Tuning a nanobody against ketohydroxyglutarate aldolase

The target is ketohydroxyglutarate aldolase from Mycobacteriales, possibly just one domain of it: MPDITLTVADDHLANIAAVADAARAAGMRVDQVLDQVGVICGSASDDCASTLRDLDGVDAVEAAATFRLPPPDSRVQ

The starting nanobody (both chains are numbered sequentially): QVQLVETGGGLVQPGGSLRLSCTASGFTFELYLMTWYRQAPGKQRELVAVILARSGRANYTDSVRGRFTISRDNTKNMVYLQMNSLKPEDTAVYYCNVLGNSSWGQGTQVTVSS

Predicted complex (target, then binder):
Amino acid sequence: MPDITLTVADDHLANIAAVADAARAAGMRVDQVLDQVGVICGSASDDCASTLRDLDGVDAVEAAATFRLPPPDSRVQ
Amino acid sequence: QVQLVETGGGLVQPGGSLRLSCTASGFTFELYLMTWYRQAPGKQRELVAVILARSGRANYTDSVRGRFTISRDNTKNMVYLQMNSLKPEDTAVYYCNVLGNSSWGQGTQVTVSS
């Protein structure tokens, strides 16, 4: 599943846990919640991304970019 | 290796402005969201701002919203933090980073004092 980042609306920042729960229920794998800056990071299918854009408290959905560096290549370590 | 070099800090009076710069290398910069953190003496490092990779959409903590602006230039592998209306509580070492990276730069000291 491609990486996806949600930006949470200002009026939902205090309740970002509920936004993250709704995103999980819609099929997003939530990997990290940056609650101080209102961003939810994870992965979701393209179909799920459309649903995520329509959730209450989601201002923006950015797909096909990433949020976390992969671990160092284990075959060289 | 990821390398992050923060510059632009300094001593300013309350109400002043500074523009911080971060030069990033060692990863495909334009694919990753970027963050600014700060660490005041004796405190834990705290997240300040984030900017998304493609849209350039930004978000901020409540304490800096409306005063700080994060931006990026993907052609130069740079992230910026424009800090306006600075307050003594903004005094800290400022760091940029990318999620998943445990190697921090030196940071750049910002001191707001009358």
């Amino acid at each position: 599943m491609p990486d996806i980042t949600l930006t949470v609306a200002d009026d939902h920042l205090a309740n970002i846990a509920a936004v993250a729960d709704a995103a999980r229920a819609a099929g997003m794998r939530v990997d990290q919640v940056l609650d101080q800056v209102g961003v939810i990071c994870g992965s979701a299918s393209d179909d799920c991304a459309s649903t995520l854009r329509d959730l209450d408290g989601v201002d923006a959905v950015e797909a096909a970019a990433t949020f976390r560096l992969p671990p160092p290549d284990s075959r060289v370590q | 290796q990821v390398q992050l070099v923060e510059t632009g800090g300094g001593l300013v009076q309350p109400g002043g402005s500074l523009r911080l710069s971060c030069t990033a290398s060692g990863f495909t910069f334009e694919l990753y969201l970027m963050t600014w953190y700060r660490q005041a003496p004796g405190k834990q490092r705290e997240l300040v701002a984030v900017i998304l990779a493609r849209s350039g959409r930004a978000n901020y903590t409540d304490s800096v919203r409306g005063r700080f602006t994060i931006s990026r230039d993907n052609t130069k592998n740079m992230v910026y933090l424009q800090m306006n209306s600075l307050k003594p509580e903004d005094t800290a070492v400022y760091y940029c980073n990318v999620l998943g990276n445990s190697s921090w730069g030196q940071g750049t000291q910002v001191t707001v004092s009358s």

All structures and binding outcomes here are computed predictions, and none has been measured.

The first design swaps L52F in CDR2, and the binder's predicted hold on the target is weaker. Leu52 rests against target Thr5 and Glu62, and the phenyl ring keeps both while reaching Val39. But binder Ala53 and Arg54 lose their backbone hydrogen bonds to target Glu62, so the ring may fit at the expense of its loop. The starting sequence remains the baseline.

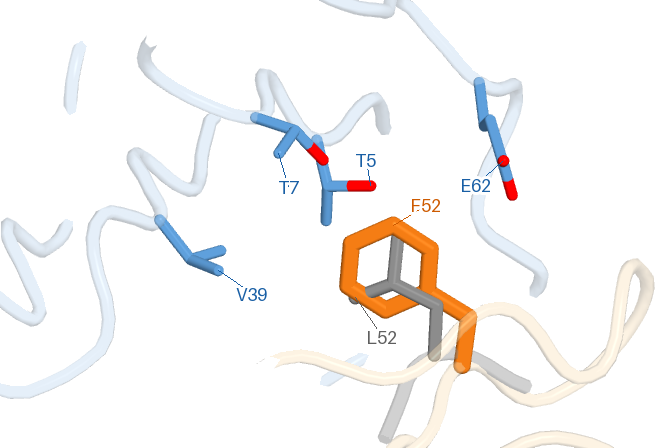
L52F near target Thr5, Thr7, Val39 and Glu62, with the old side chain gray, the new one orange and target residues blue. Here and below, any dashes link polar atoms that lie close in one sampled model; the text counts only contacts that most of the models share.

Combining L31I in CDR1 with A53P in CDR2 gives a variant that behaves as an improved binder in the prediction. The backbone hydrogen bond from binder position 31 moves from target Thr66 to Ala65, which Ile31 also packs against. Pro53 gives up alanine's backbone bond to target Glu62 and leans on Ala64. Binder Tyr32 shifts from target Arg68 and Leu69 to Ala65 and Phe67, suggesting that this target segment slides into a new register. Neither swap can be credited alone, and both join the baseline.

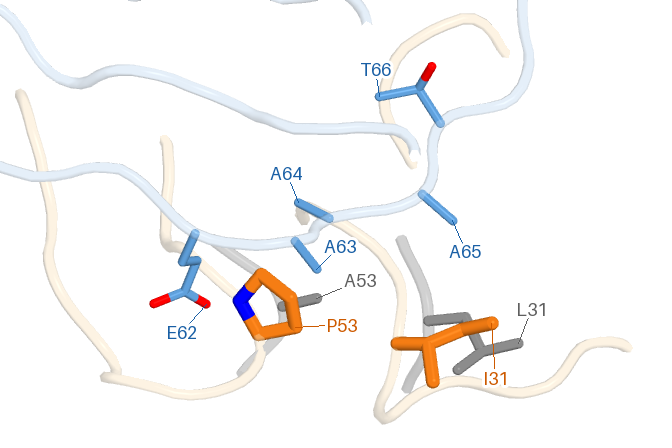
L31I and A53P beside target Glu62 through Thr66.

Under L52F, tried on this new baseline, the interface is expected to become stronger. Leu52 now touches target Thr5, Thr7 and Glu62, and Phe52 trades Thr7 for the nonpolar Val39 and Ala64. Some backbone hydrogen bonds go again, but binder Arg57 gains a salt bridge to target Glu62. The earlier swaps presumably make room for the ring, so a rejected swap can deserve another try once its surroundings change. Phe52 is kept.

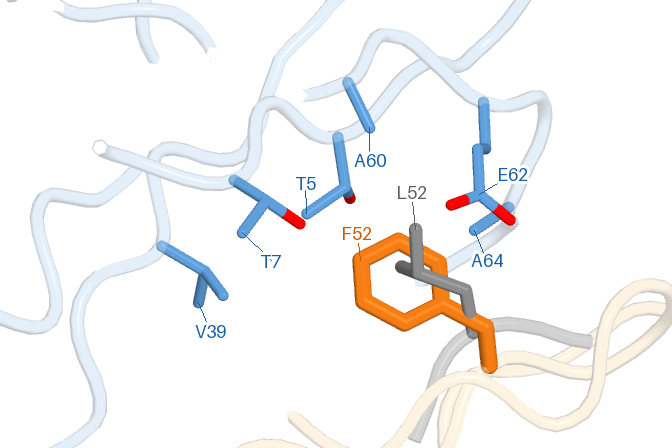
L52F among target Thr5, Thr7, Val39, Ala60, Glu62 and Ala64.

For R57Y in CDR2 with G100V in CDR3, the computed verdict on binding is much worse. Tyr57 still lies on target Thr7 but, being uncharged, cannot replace arginine's salt bridge to Glu62. Val100, like glycine, only grazes the target. The lost charge pair is a plausible cause, though the valine could also strain CDR3. Both are dropped.

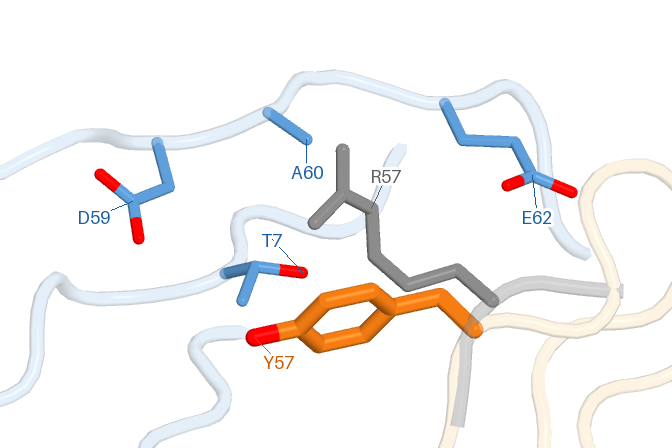
R57Y near target Thr7, Asp59, Ala60 and Glu62.

With R57I and N59S, both in CDR2, the binder is predicted to engage the target less strongly than the baseline does. Ile57 loses the salt bridge and hardly reaches target Thr7. The shorter Ser59 still touches target Val37, but loses asparagine's hydrogen bond to that backbone and its contact with Val39. Either loss could be responsible, and neither swap stays.

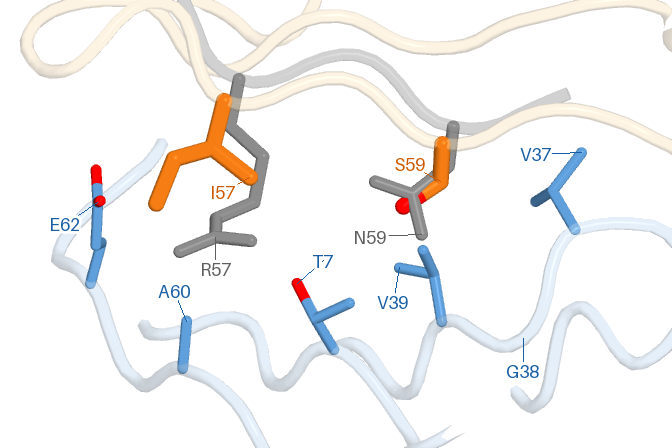
R57I and N59S facing target Thr7, Val37, Gly38, Val39, Ala60 and Glu62.

In the I31N variant, the binder's modelled hold is about the same. This CDR1 position stops packing on target Ala65 but keeps its backbone hydrogen bond there, which suggests that the main chain does most of the work. The baseline keeps Ile31.

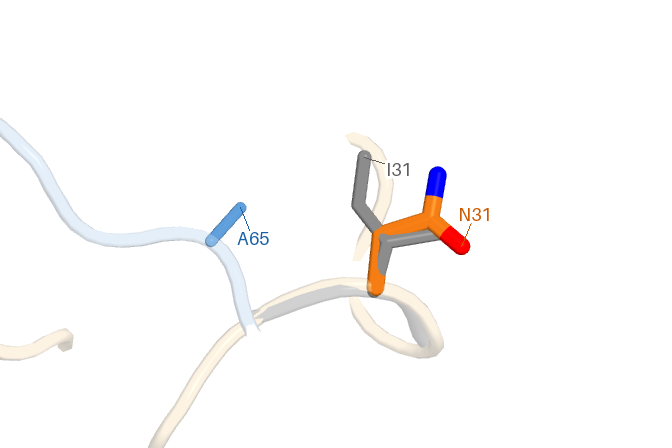
I31N beside target Ala65.

Variant L33F, also in CDR1, is modelled as a badly compromised binder. Phe33 keeps leucine's contacts with target Thr5, Ala64, Ala65 and Thr66, and adds Val39. Meanwhile binder Phe52 loses Val39, and the Arg57 salt bridge breaks. The two rings probably compete for one small hydrophobic patch, so Leu33 stays.

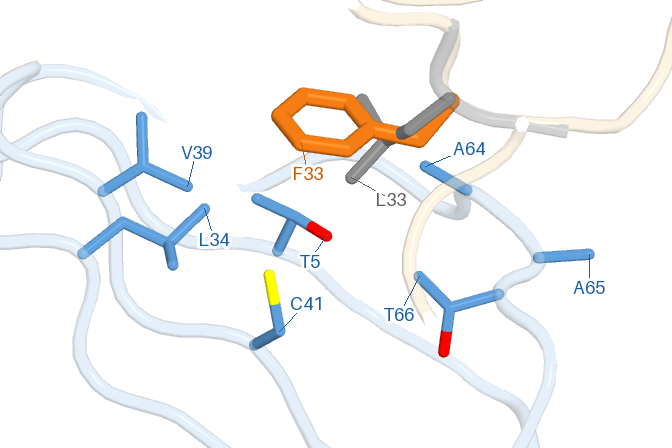
L33F among target Thr5, Leu34, Val39, Cys41, Ala64, Ala65 and Thr66.

Under Y32A in CDR1, the predicted interface becomes far weaker. The tyrosine spans target Ala65, Thr66 and Phe67, whereas alanine only brushes Ala65. CDR2 rearranges too, with binder Arg57 switching from target Glu62 to Asp59. A methyl group apparently cannot support this segment as a broad ring does, and the swap is discarded.

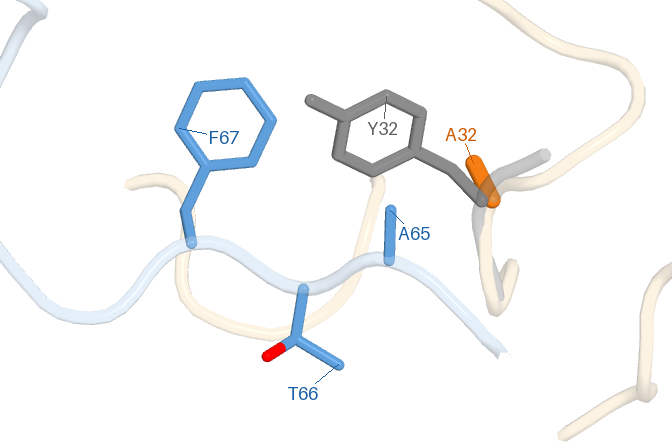
Y32A against target Ala65, Thr66 and Phe67.

The predicted verdict for F27H in CDR1 plus F52Y in CDR2 is sharply worsened binding. His27 touches target Phe67 just as phenylalanine does. Tyr52 makes new hydrogen bonds to target Thr7 but leaves Val39 and Ala64. Its hydroxyl may draw the ring off that nonpolar surface, although the more polar histidine could share the blame. The baseline is unchanged.

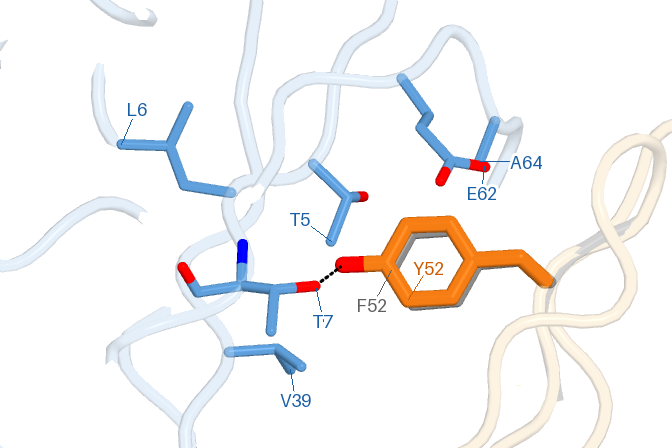
F52Y near target Thr5, Leu6, Thr7, Val39, Glu62 and Ala64.

The G100N variant in CDR3 is expected to engage the target about as strongly as the baseline. Where glycine makes little contact, asparagine hydrogen bonds to target Gln32 and the Phe67 backbone, and packs against Phe67 and Leu69. Those gains may only repay the cost of taking an amide out of water. Gly100 is retained.

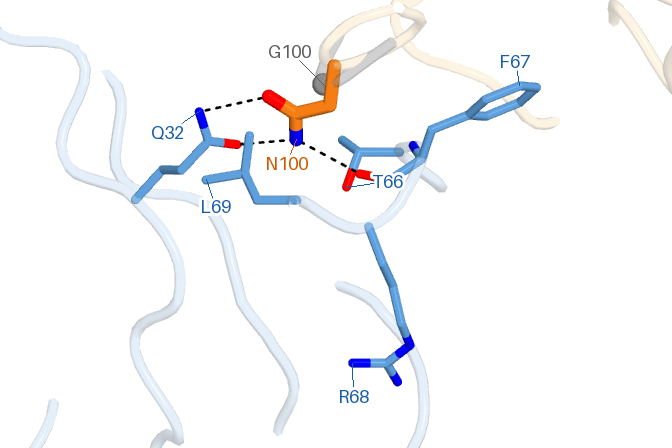
G100N near target Gln32 and Thr66 through Leu69.

With I31V in CDR1 and G100N together, the computed hold is again essentially unchanged. Val31 keeps the backbone bond to target Ala65 without isoleucine's packing, and Asn100 again bonds to target Gln32 and Phe67. This agrees with the single swaps at these positions, and neither is adopted.

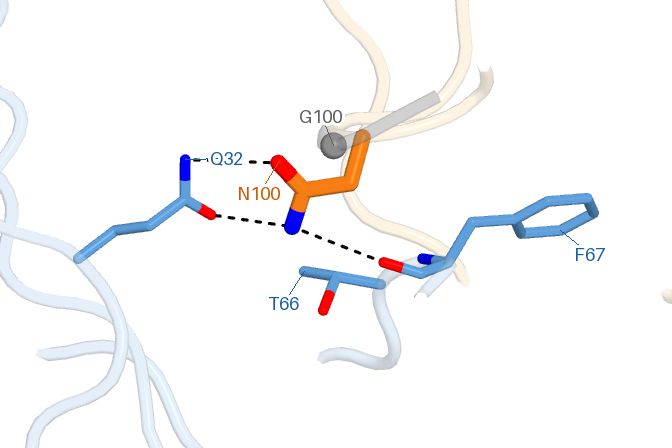
G100N beside target Gln32, Thr66 and Phe67.

Variant L99N in CDR3 comes out as a better binder in the prediction. Leu99 packs on target Leu34 and Thr66. Asparagine gives up Leu34 but hydrogen bonds to target Gln32 and Thr66, while the backbone bond to Phe67 survives. An amide likely suits these polar neighbours better than a hydrocarbon does. Asn99 joins the baseline.

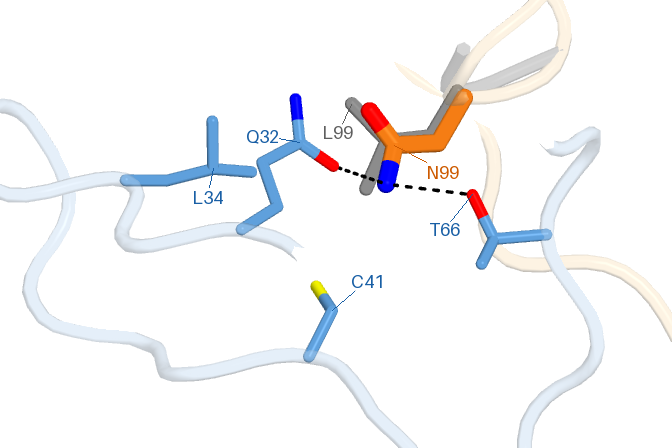
L99N among target Gln32, Leu34, Cys41 and Thr66.

Under N101R in CDR3, the interface is predicted to become neither stronger nor weaker. Both side chains lie against target Phe67, and the added charge finds no salt bridge partner. Asn101 stays.

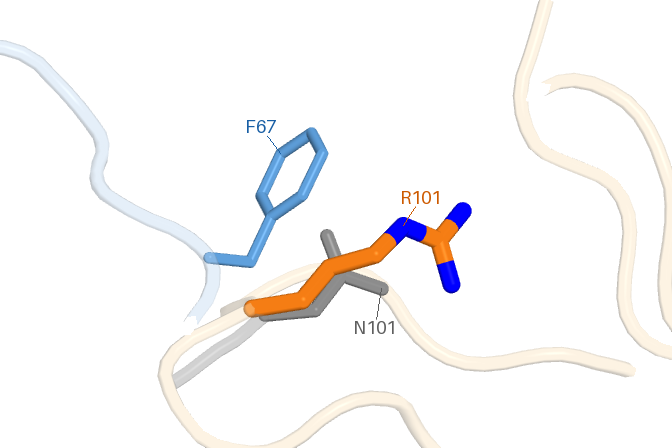
N101R beside target Phe67.

The computed verdict on S55Q in CDR2 is much poorer binding. Ser55 hydrogen bonds to target Glu62, and the longer glutamine may not fit that close approach. The variant cannot be placed reliably on the target, so this explanation is tentative. The serine is kept.

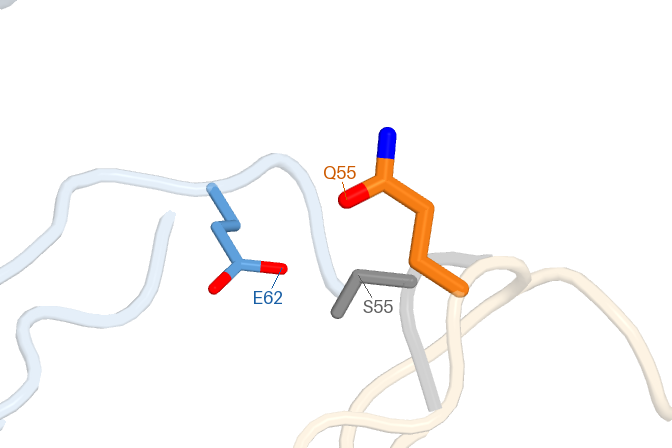
S55Q near target Glu62, with the variant laid onto the earlier design's pose.

The Y32I variant in CDR1 is predicted to engage the target far less strongly than the baseline. Isoleucine still reaches target Ala65 and Phe67 but misses Thr66, and binder Leu33 comes off target Ala64. Taken with the alanine result, this suggests that the site needs tyrosine's size and flat shape, beyond mere hydrophobicity. Tyr32 remains.

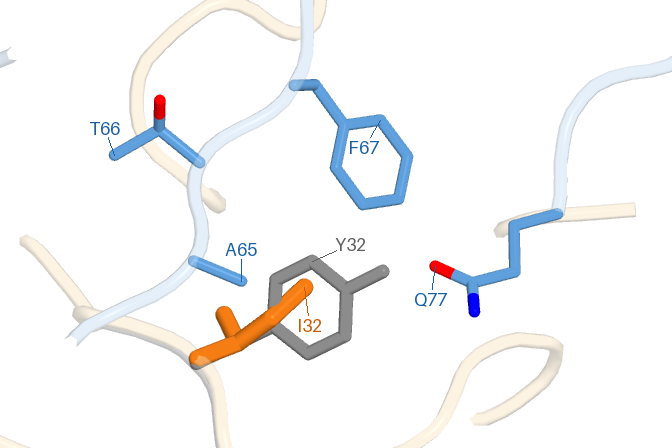
Y32I near target Ala65, Thr66, Phe67 and Gln77.

In the G100W variant, the binder's expected hold is much weaker. Unlike glycine, tryptophan packs widely from CDR3, on target Asp31, Gln32, Phe67 and Arg68, and hydrogen bonds to Gln32. Yet binder Leu33 loses target Ala64, and framework Leu47 loses target Val37. Since asparagine is tolerated here, the bulky indole probably levers the partners apart elsewhere. It is rejected.

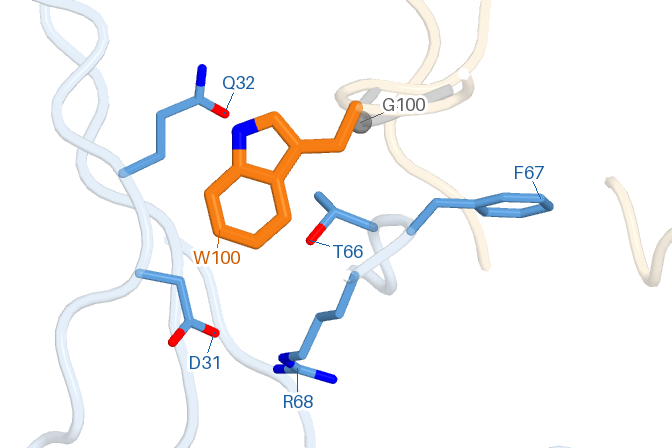
G100W among target Asp31, Gln32, Thr66, Phe67 and Arg68.

Pairing S55L with N59S in CDR2 yields a severely compromised binder in the model. Leu55 cannot replace serine's hydrogen bond to target Glu62 and makes no lasting contact. Ser59 again loses the bond to the target Val37 backbone and the packing on Val39, while binder Arg57 leaves target Thr7. The effects of the two swaps cannot be separated, and neither is kept.

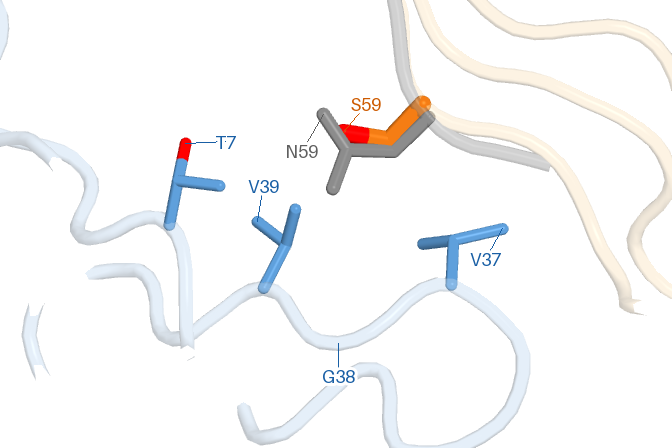
N59S facing target Thr7, Val37, Gly38 and Val39.

The best design overall carries L31I, L52F, A53P and L99N. It has a confidently modelled interface and is predicted to bind far better than the starting nanobody: QVQLVETGGGLVQPGGSLRLSCTASGFTFEIYLMTWYRQAPGKQRELVAVIFPRSGRANYTDSVRGRFTISRDNTKNMVYLQMNSLKPEDTAVYYCNVNGNSSWGQGTQVTVSS

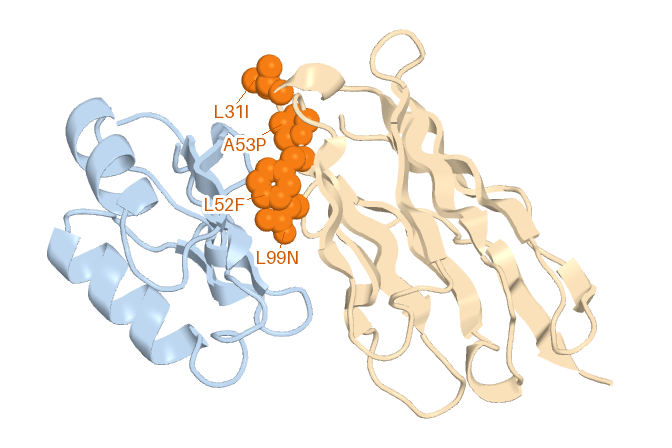
The final complex, with the target pale blue, the binder pale orange and side chains that differ from the start as orange spheres.

The predictions favor a binder that grips the target's Ala64 to Phe67 segment through backbone hydrogen bonds from positions 31, 33 and 99. They favor a broad aromatic at binder position 32, leucine at 33, and an amide at 99 to meet target Gln32 and Thr66. Phenylalanine at binder position 52 suits the patch around target Thr5 and Val39, but only with Ile31 and Pro53 in place among the backgrounds tried. Target Glu62 appears to want a small hydrogen bond donor at binder position 55 and a positive charge at 57. Binder Asn59, Leu47 and Val50 cover target Val37, though the support for keeping Asn59 and Arg57 comes only from paired swaps.

Binder positions 31 and 101 tolerate the swaps tried on the later baselines, and 100 accepts glycine or asparagine. The predictions argue against extra bulk at 33 or 55, tryptophan at 100, a smaller side chain at 32, and any new contact that displaces the existing ones around it.